The target was a pentapeptide repeat-containing protein from Fischerella.

Target sequence: MDADLIFANFTGADITKADLRGATLNETIWINALVNKCEFGEGIGLSNQQRQYLLLGGVIFSSSKLD

Starting antibody Fv, numbered sequentially along each chain: VH: QVQLQQPGAELVKPGASVKLSCKASGYTFTSYWMNWVKQRPGQGLEWIGNIYPGDGRTNYNERFKSKATLTVDTSSSTAYMQLSSLTSDDSAVYYCARNDLDIPSYDYWGQGTLVTVSA VL: EIVMTQAAPSVPVTPGESVSISCRSSKSVVDSLGGNYLYWFLQRPGQSPQLLIYRASDRYSGVPDRFSGSGSGTAFTLRISRVEAEDVGVYYCLQIYELPSTFGAGTKLELK

In silico complex, binder last:
Amino acid sequence: MDADLIFANFTGADITKADLRGATLNETIWINALVNKCEFGEGIGLSNQQRQYLLLGGVIFSSSKLD
Amino acid sequence: QVQLQQPGAELVKPGASVKLSCKASGYTFTSYWMNWVKQRPGQGLEWIGNIYPGDGRTNYNERFKSKATLTVDTSSSTAYMQLSSLTSDDSAVYYCARNDLDIPSYDYWGQGTLVTVSA
Amino acid sequence: EIVMTQAAPSVPVTPGESVSISCRSSKSVVDSLGGNYLYWFLQRPGQSPQLLIYRASDRYSGVPDRFSGSGSGTAFTLRISRVEAEDVGVYYCLQIYELPSTFGAGTKLELK
Repeated sequence: MDADLIFANFTGADITKADLRGATLNETIWINALVNKCEFGEGIGLSNQQRQYLLLGGVIFSSSKLD
Repeated sequence: QVQLQQPGAELVKPGASVKLSCKASGYTFTSYWMNWVKQRPGQGLEWIGNIYPGDGRTNYNERFKSKATLTVDTSSSTAYMQLSSLTSDDSAVYYCARNDLDIPSYDYWGQGTLVTVSA
Repeated sequence: EIVMTQAAPSVPVTPGESVSISCRSSKSVVDSLGGNYLYWFLQRPGQSPQLLIYRASDRYSGVPDRFSGSGSGTAFTLRISRVEAEDVGVYYCLQIYELPSTFGAGTKLELK
């Protein structure tokens, strides 16, 4: 299921290993979020800086929508 | 100018702990991931972990989870790595290195701190 | 964990010759948008590693054009044309695609 997470605020959230592939992530906030091993797939709507910041925190941008 | 300053050497005894410093200047310390890398004499490079100084988040290489603790002091723009329960296997050069956000590689490195564990 | 393999531990060269250094990853290091997270570093004797190539093929600022990178999702090559004495050192590939970030074991470039 592809979630619409536009404007979602993940400040302080623990979404470790979560699957967000196919989600729309425009205008999301990731301050202090635990994102290691989280699957983002394309990372729809993320800025380049957000994408790289999240990658370095352990997010995986695989092309596969499912494992 | 971006600089990462590390002390050149630390001589420590087995079983002790050491806290290595990496003082950053020339950029906004809280906005860039900081990494720590180990290099034993004559051997390659191993990633220890990273820390985001903006919120203190850390990720550790599993091989170093019980050995290394990463912290920051944002008021002095300094990253720290504490190495515990030192043995001769911990004798190495330890680098800090920053990620760039546009190319996300290690664009700036400290000069490294040589840790020598000697009885 | 992604294993990075540099099969050659050393490569002897004569100044002026061209050489290639290989790196292979156990898993693709290219993301969903085609972004490549393969990097090359040179560590000269007594120095910190320095970035040479980012995203498999792009030269970092100040790196001479005799250095070039190429490759695809799991197989990569660093080419050094017209090797100079200052090119001596150990060359490492690195992936930042997923944590832990991992280096190859290094390939030492030596003058004959």

None of these binders was made or tested, so every structure and binding effect here is computed rather than measured.

The first step was VH N99L, in CDR-H3, where the asparagine rested against L56 of the target's helix. With leucine in place, predicted binding fell sharply, and the starting design remained the parent. The mutant could not be placed reliably on the target. Leucine against leucine sounds attractive, but this site may have depended on the asparagine's compact, polar amide.

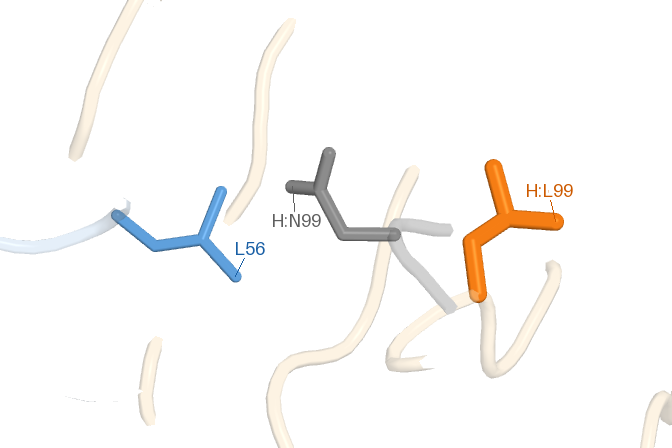
VH N99L is shown with the old side chain in gray, the new one in orange and target L56 in blue. Only one of the repeated predictions is pictured each time, with dashes for its possible hydrogen bonds; some don't hold up in repeat predictions, and the text doesn't count them.

Next came VH R57H in CDR-H2. The arginine lay against target N32, L34 and Y53, and hydrogen-bonded to Y53 and the A33 backbone. The binder bearing histidine was predicted to engage the target about as tightly as the parent, which was retained. Histidine touched only target L34, suggesting that the arginine's exposed hydrogen bonds had brought little net benefit.

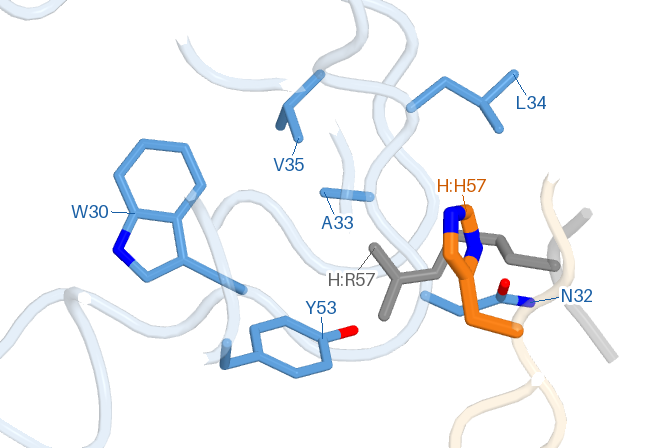
VH R57H is shown with target W30, N32, A33, L34, V35 and Y53.

VL I96L changed a CDR-L3 isoleucine that grazed target L55 and L56. In its presence, modelled binding appeared diminished, and the mutation was dropped. The leucine only brushed target L55. Such faint contacts explain little, though moving the side chain's branch point may have disturbed local packing.

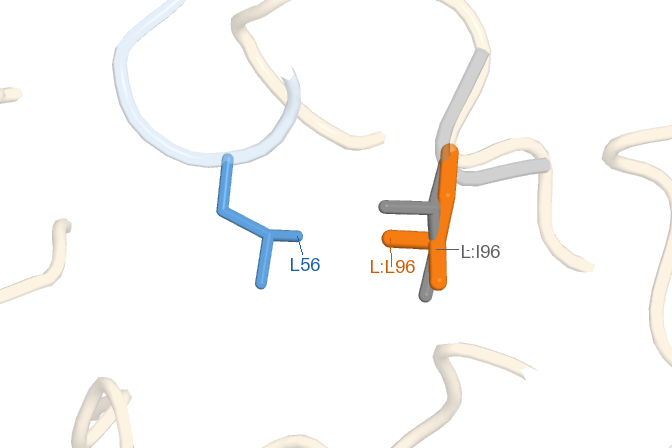
VL I96L is shown beside target L56.

VL D31Y replaced a CDR-L1 aspartate that formed a salt bridge with target R51 and leaned on F61. The computed interface was likely worse than the parent's, so aspartate stayed. No dependable bound structure emerged, but a bulky neutral ring cannot supply a salt bridge, and losing that charge pair was a plausible cost.

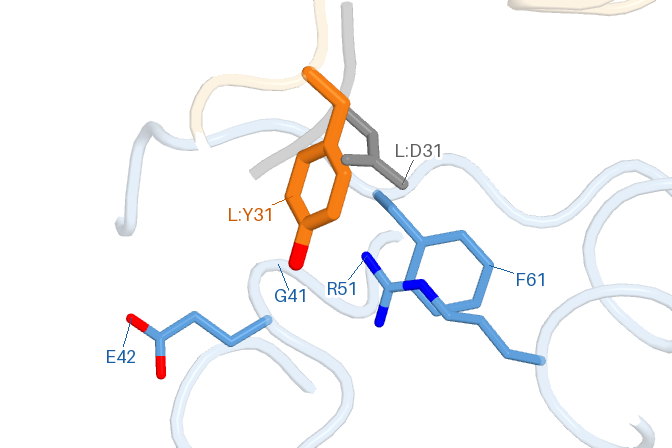
VL D31Y is overlaid on the parent's pose, with target G41, E42, R51 and F61.

VH Y52V altered the CDR-H2 tyrosine that sat against target Y53. With valine there, predicted binding fell, and the parent was kept. The mutant's placement was uncertain, so I can only infer that a short, branched side chain failed to replace the contact between the aromatic rings.

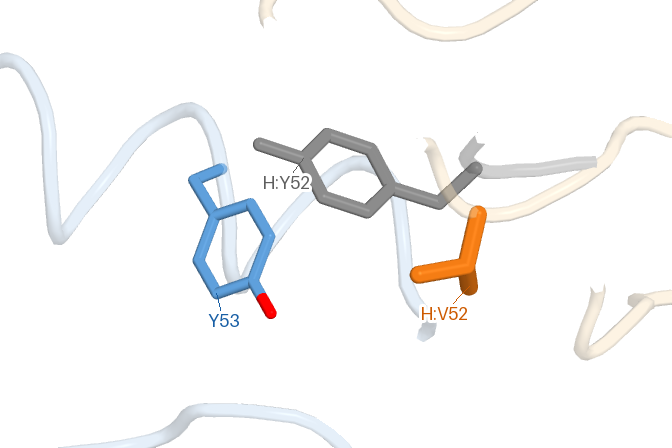
VH Y52V is overlaid on the parent's pose, next to target Y53.

VH W33N changed a CDR-H1 tryptophan that covered target L56 and G57 and hydrogen-bonded to the Y53 backbone. The binder bearing asparagine was predicted to hold the target more tightly and became the parent.

VH N33 kept only the contact with target L56, but its neighbours adjusted. VH R57 took up a hydrogen bond to the target Y53 backbone while releasing A33 and L34, and VH N59 settled against target G57 and bonded to its backbone. The smaller residue probably gave CDR-H2 room to close around the end of the helix.

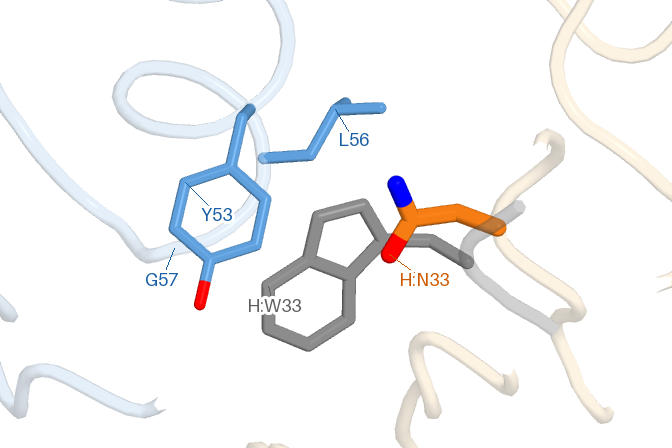
VH W33N is shown with target Y53, L56 and G57.

On that parent, VL S32K replaced a CDR-L1 serine that touched target E42 and hydrogen-bonded to R51 and the backbones of G41 and F61. In the presence of lysine, modelled binding appeared greatly diminished, and serine stayed. The lysine touched only target S63, and VL L33 lost its contact with target R51. A long cation probably fitted poorly into a close polar network beside an arginine.

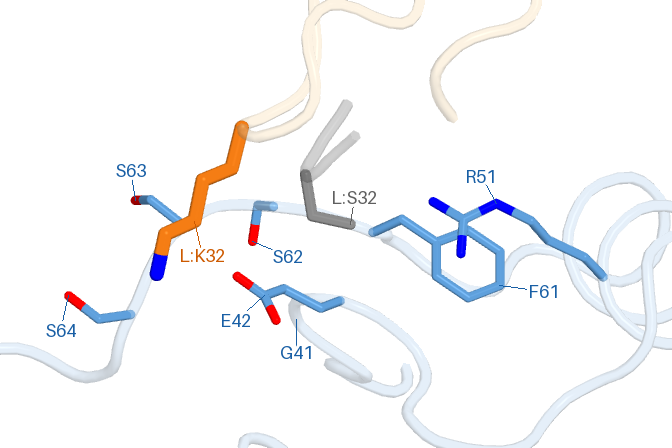
VL S32K is shown among target G41, E42, R51 and F61 through S64.

VH N99R returned to the CDR-H3 asparagine beside target L56. The predicted interface was likely far worse than the parent's, and the mutation was discarded. As with leucine, there was no trustworthy bound arrangement to inspect. Since both hydrophobic and charged replacements fared badly, the site seemed to need the asparagine's particular size and polarity.

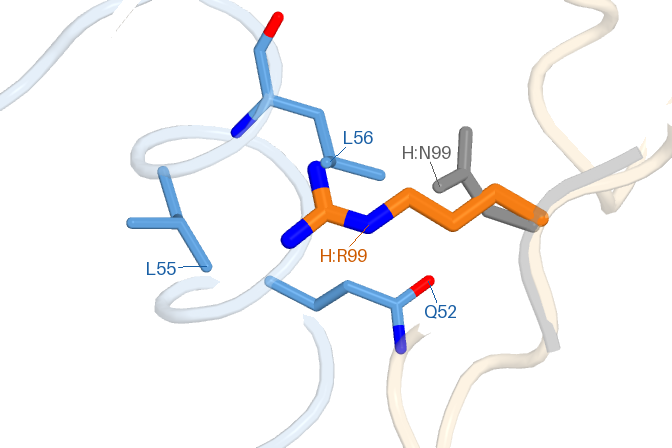
VH N99R is overlaid on the parent's pose, with target Q52, L55 and L56.

VL G34D added a side chain to a CDR-L1 glycine that had no lasting contact with the target. With aspartate in place, predicted binding rose, and the mutation joined VH W33N in the parent.

VL D34 lay against target R51, formed a salt bridge with it and hydrogen-bonded to Q52. VL Y97 also gained a bond to the target F61 backbone. In exchange, VH N59 lost its bond to target G57, and VL S32 let go of target G41 and E42. Giving the target's arginine another acidic partner probably helped outweigh those losses.

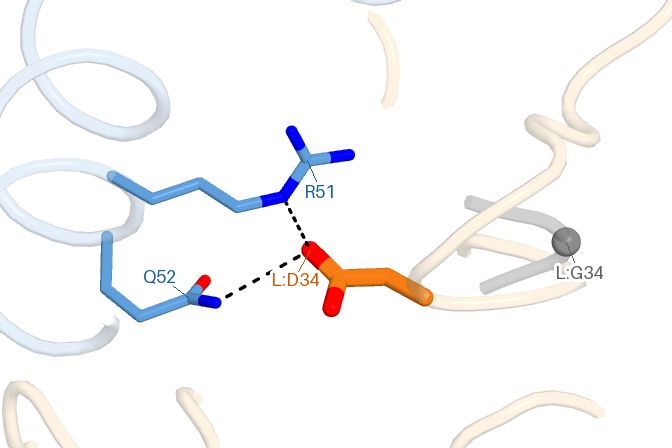
VL G34D is shown with target R51 and Q52, the earlier binder overlaid on the new pose.

VL S101H changed a CDR-L3 serine that made no consistent contact with the target. The binder bearing histidine was predicted to engage more tightly than the parent, so this mutation was carried forward too. The histidine merely brushed target L56, which hardly explains the gain. It may have filled spare space or steadied nearby loops.

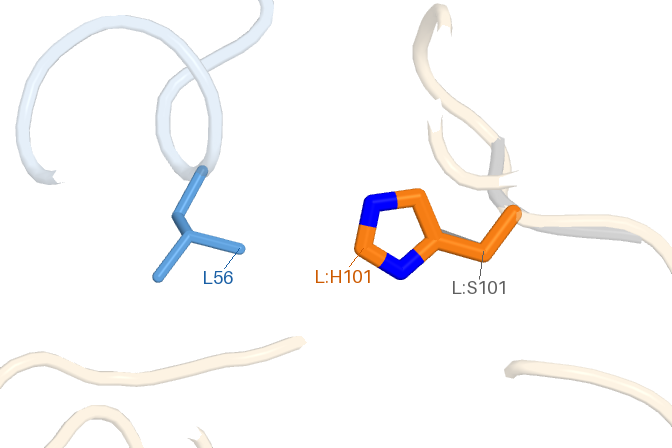
VL S101H is shown near target L56.

VH N33W put tryptophan back where asparagine touched target L56, this time with both VL mutations present. In this setting, modelled binding appeared greatly diminished, and asparagine stayed.

The tryptophan covered target Y53, L56 and G57 and regained its bond to the Y53 backbone. VH R57 gave up that backbone and returned to target A33 and L34, while VH D55 lost its packing against target Y53 and VH N59 left target G57. This supported the idea that the large ring kept CDR-H2 off the helix, despite making richer contacts itself.

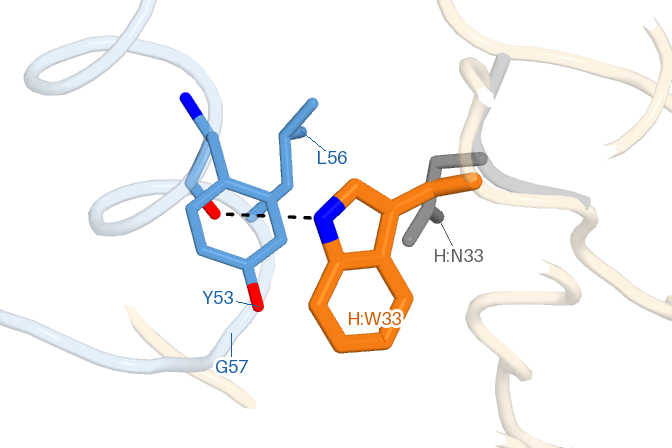
VH N33W is shown with target Y53, L56 and G57.

VH R57N shortened the arginine that by now lay against target N32 and Y53 and bonded to the Y53 backbone. The computed interface was likely about equal to the parent's, and the parent stood. Asparagine touched target N32 and hydrogen-bonded to it and to the A33 backbone, apparently trading one set of polar contacts for another of similar value.

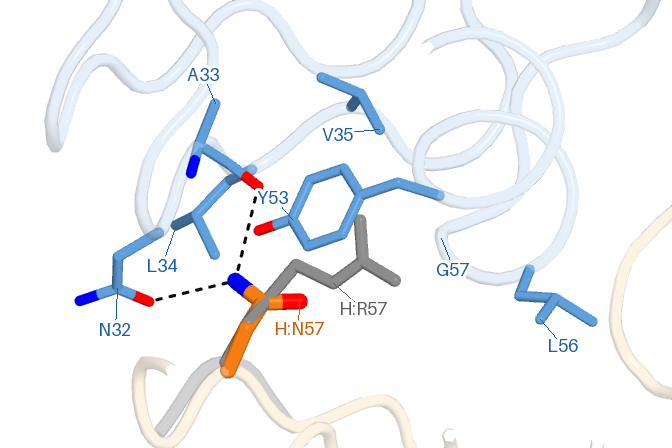
VH R57N is shown with target N32 through V35, Y53, L56 and G57.

VH P104V replaced the CDR-H3 proline nestled against target Q52 and L56. With valine in place, predicted binding fell steeply, so proline was retained. Valine found no stable contact, and VH L101 also came away from target Q49, Q52 and Y53. Proline restricts the backbone, so it had probably held the loop in a shape that presented both residues to the helix.

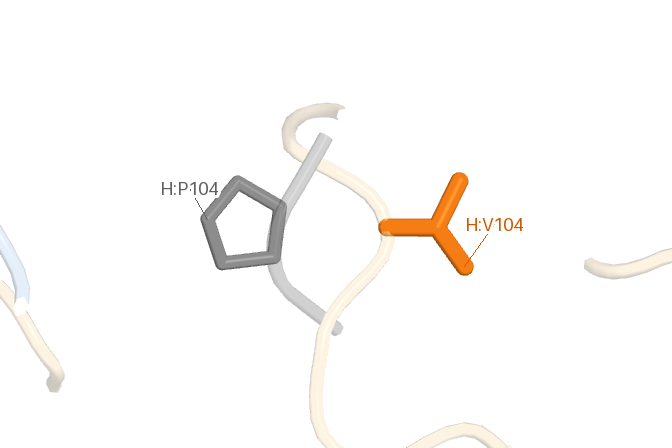
VH P104V is shown with the earlier binder overlaid on the new pose and no target residue near enough to draw.

VH Y52F removed the hydroxyl from the tyrosine facing target Y53. The binder bearing phenylalanine was expected to engage about as tightly as the parent, which stayed unchanged. The ring still met target Y53. Read alongside the valine result, this suggested that the aromatic ring mattered and the hydroxyl was dispensable.

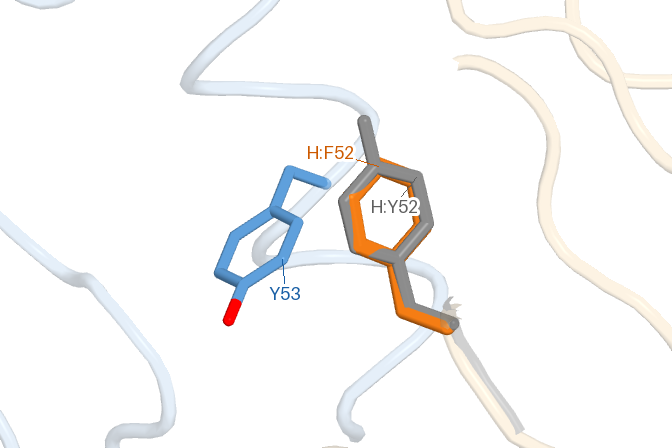
VH Y52F is shown beside target Y53.

VH D55M changed a CDR-H2 aspartate that touched target N32 and Y53, hydrogen-bonding to the former's backbone and the latter's side chain. In the presence of methionine, modelled binding appeared diminished, and aspartate stayed. Methionine lay against target I31 and Y53 without either bond, while VH R57 lost target N32 and VL L99 lost target N36. Hydrophobic contact seemed a poor substitute for the polar anchoring.

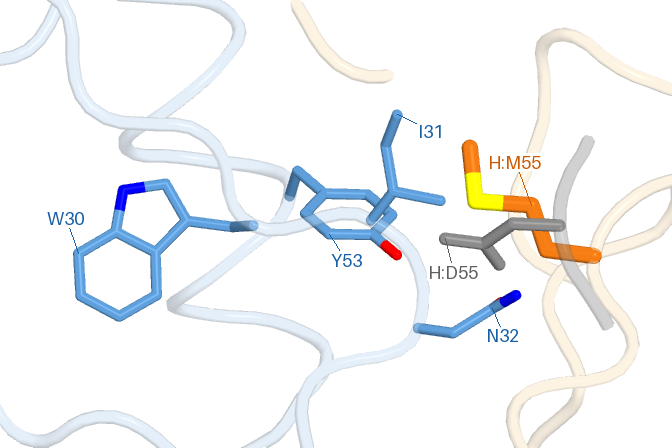
VH D55M is shown with target W30, I31, N32 and Y53.

VH D100S altered a CDR-H3 aspartate that only skimmed target L56. The predicted interface was likely worse than the parent's, and the mutation was left out. Serine made no persistent contact. VH P104 picked up target L55 and VL L33 picked up target E42, but VH L101 lost target Q49, Q52 and Y53. The aspartate may therefore have served mainly to shape the loop.

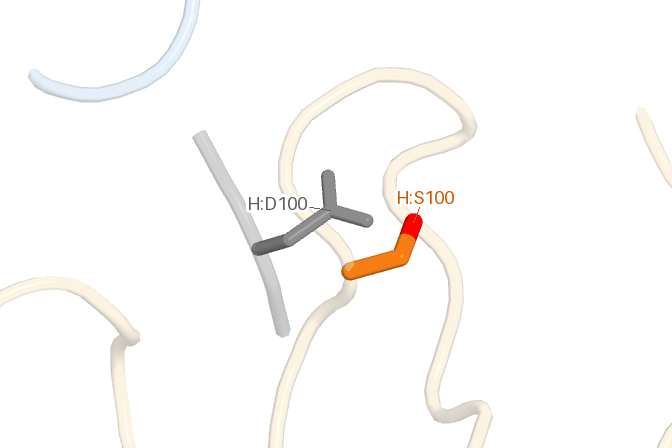
VH D100S is shown with no target residue near enough to draw.

VH R57F put an aromatic ring in place of the arginine that touched target N32 and Y53 and bonded to the Y53 backbone. With phenylalanine there, predicted binding fell, and arginine stayed. The ring rested on target N32 and L34, but VH D55 lost its hold on target N32, and VH L101 lost target Q49. Since histidine and asparagine had been tolerated, the likely problem was a wholly nonpolar group disturbing its polar neighbours.

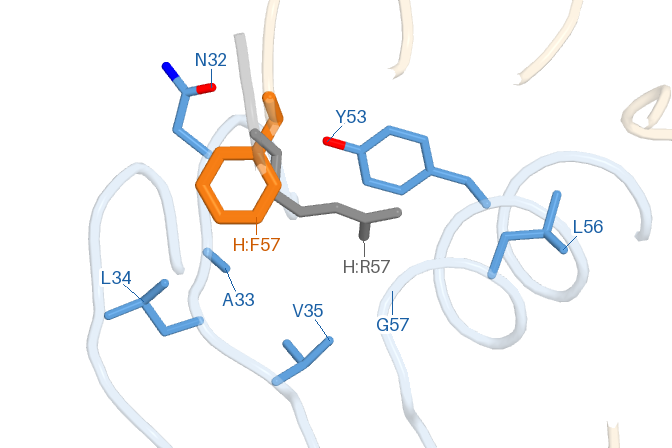
VH R57F is shown with target N32 through V35, Y53, L56 and G57.

The best design overall carried VH W33N, VL G34D and VL S101H. It was predicted to bind far better than the starting Fv, and its interface was modelled with confidence.

Final sequence: VH: QVQLQQPGAELVKPGASVKLSCKASGYTFTSYNMNWVKQRPGQGLEWIGNIYPGDGRTNYNERFKSKATLTVDTSSSTAYMQLSSLTSDDSAVYYCARNDLDIPSYDYWGQGTLVTVSA VL: EIVMTQAAPSVPVTPGESVSISCRSSKSVVDSLDGNYLYWFLQRPGQSPQLLIYRASDRYSGVPDRFSGSGSGTAFTLRISRVEAEDVGVYYCLQIYELPHTFGAGTKLELK

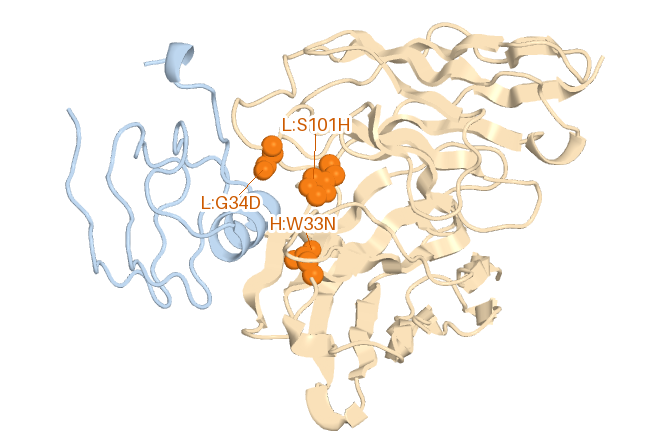
The whole final complex is shown with the target in pale blue, the binder in pale orange and the side chains that differ from the start as orange spheres.

Taken together, the predictions favored a binder that fitted closely around the target helix running from N48 to G57. Target L56 was the hub, met by VH N33, N99 and P104, with VH N50 bonding to its backbone and VL Y37 covering neighbouring target L55. The preferred residues around it were asparagine at VH 33 and 99, proline at VH 104, isoleucine at VL 96 and histidine at VL 101. VH D100 and P104 both seemed to keep VH L101 against the helix.

Around target Y53 and N32, the predictions favored an aromatic ring at VH 52, a hydrogen-bonding aspartate at VH 55 and a polar residue at VH 57, where positive charge was optional. At target R51 they favored acids at VL 31 and 34, with a small serine preferred to lysine at VL 32. VL Y97, E98 and L99 extended the final interface across the target loops around K37 and I60, though those positions were never varied.

What the predictions argued against was bulk at VH 33, leucine or arginine at VH 99, a long cation beside target R51, and hydrophobic replacements for the polar residues at VH 55 and 57. They also favored leaving the apparent supports of CDR-H3 intact, even where a residue scarcely touched the target itself.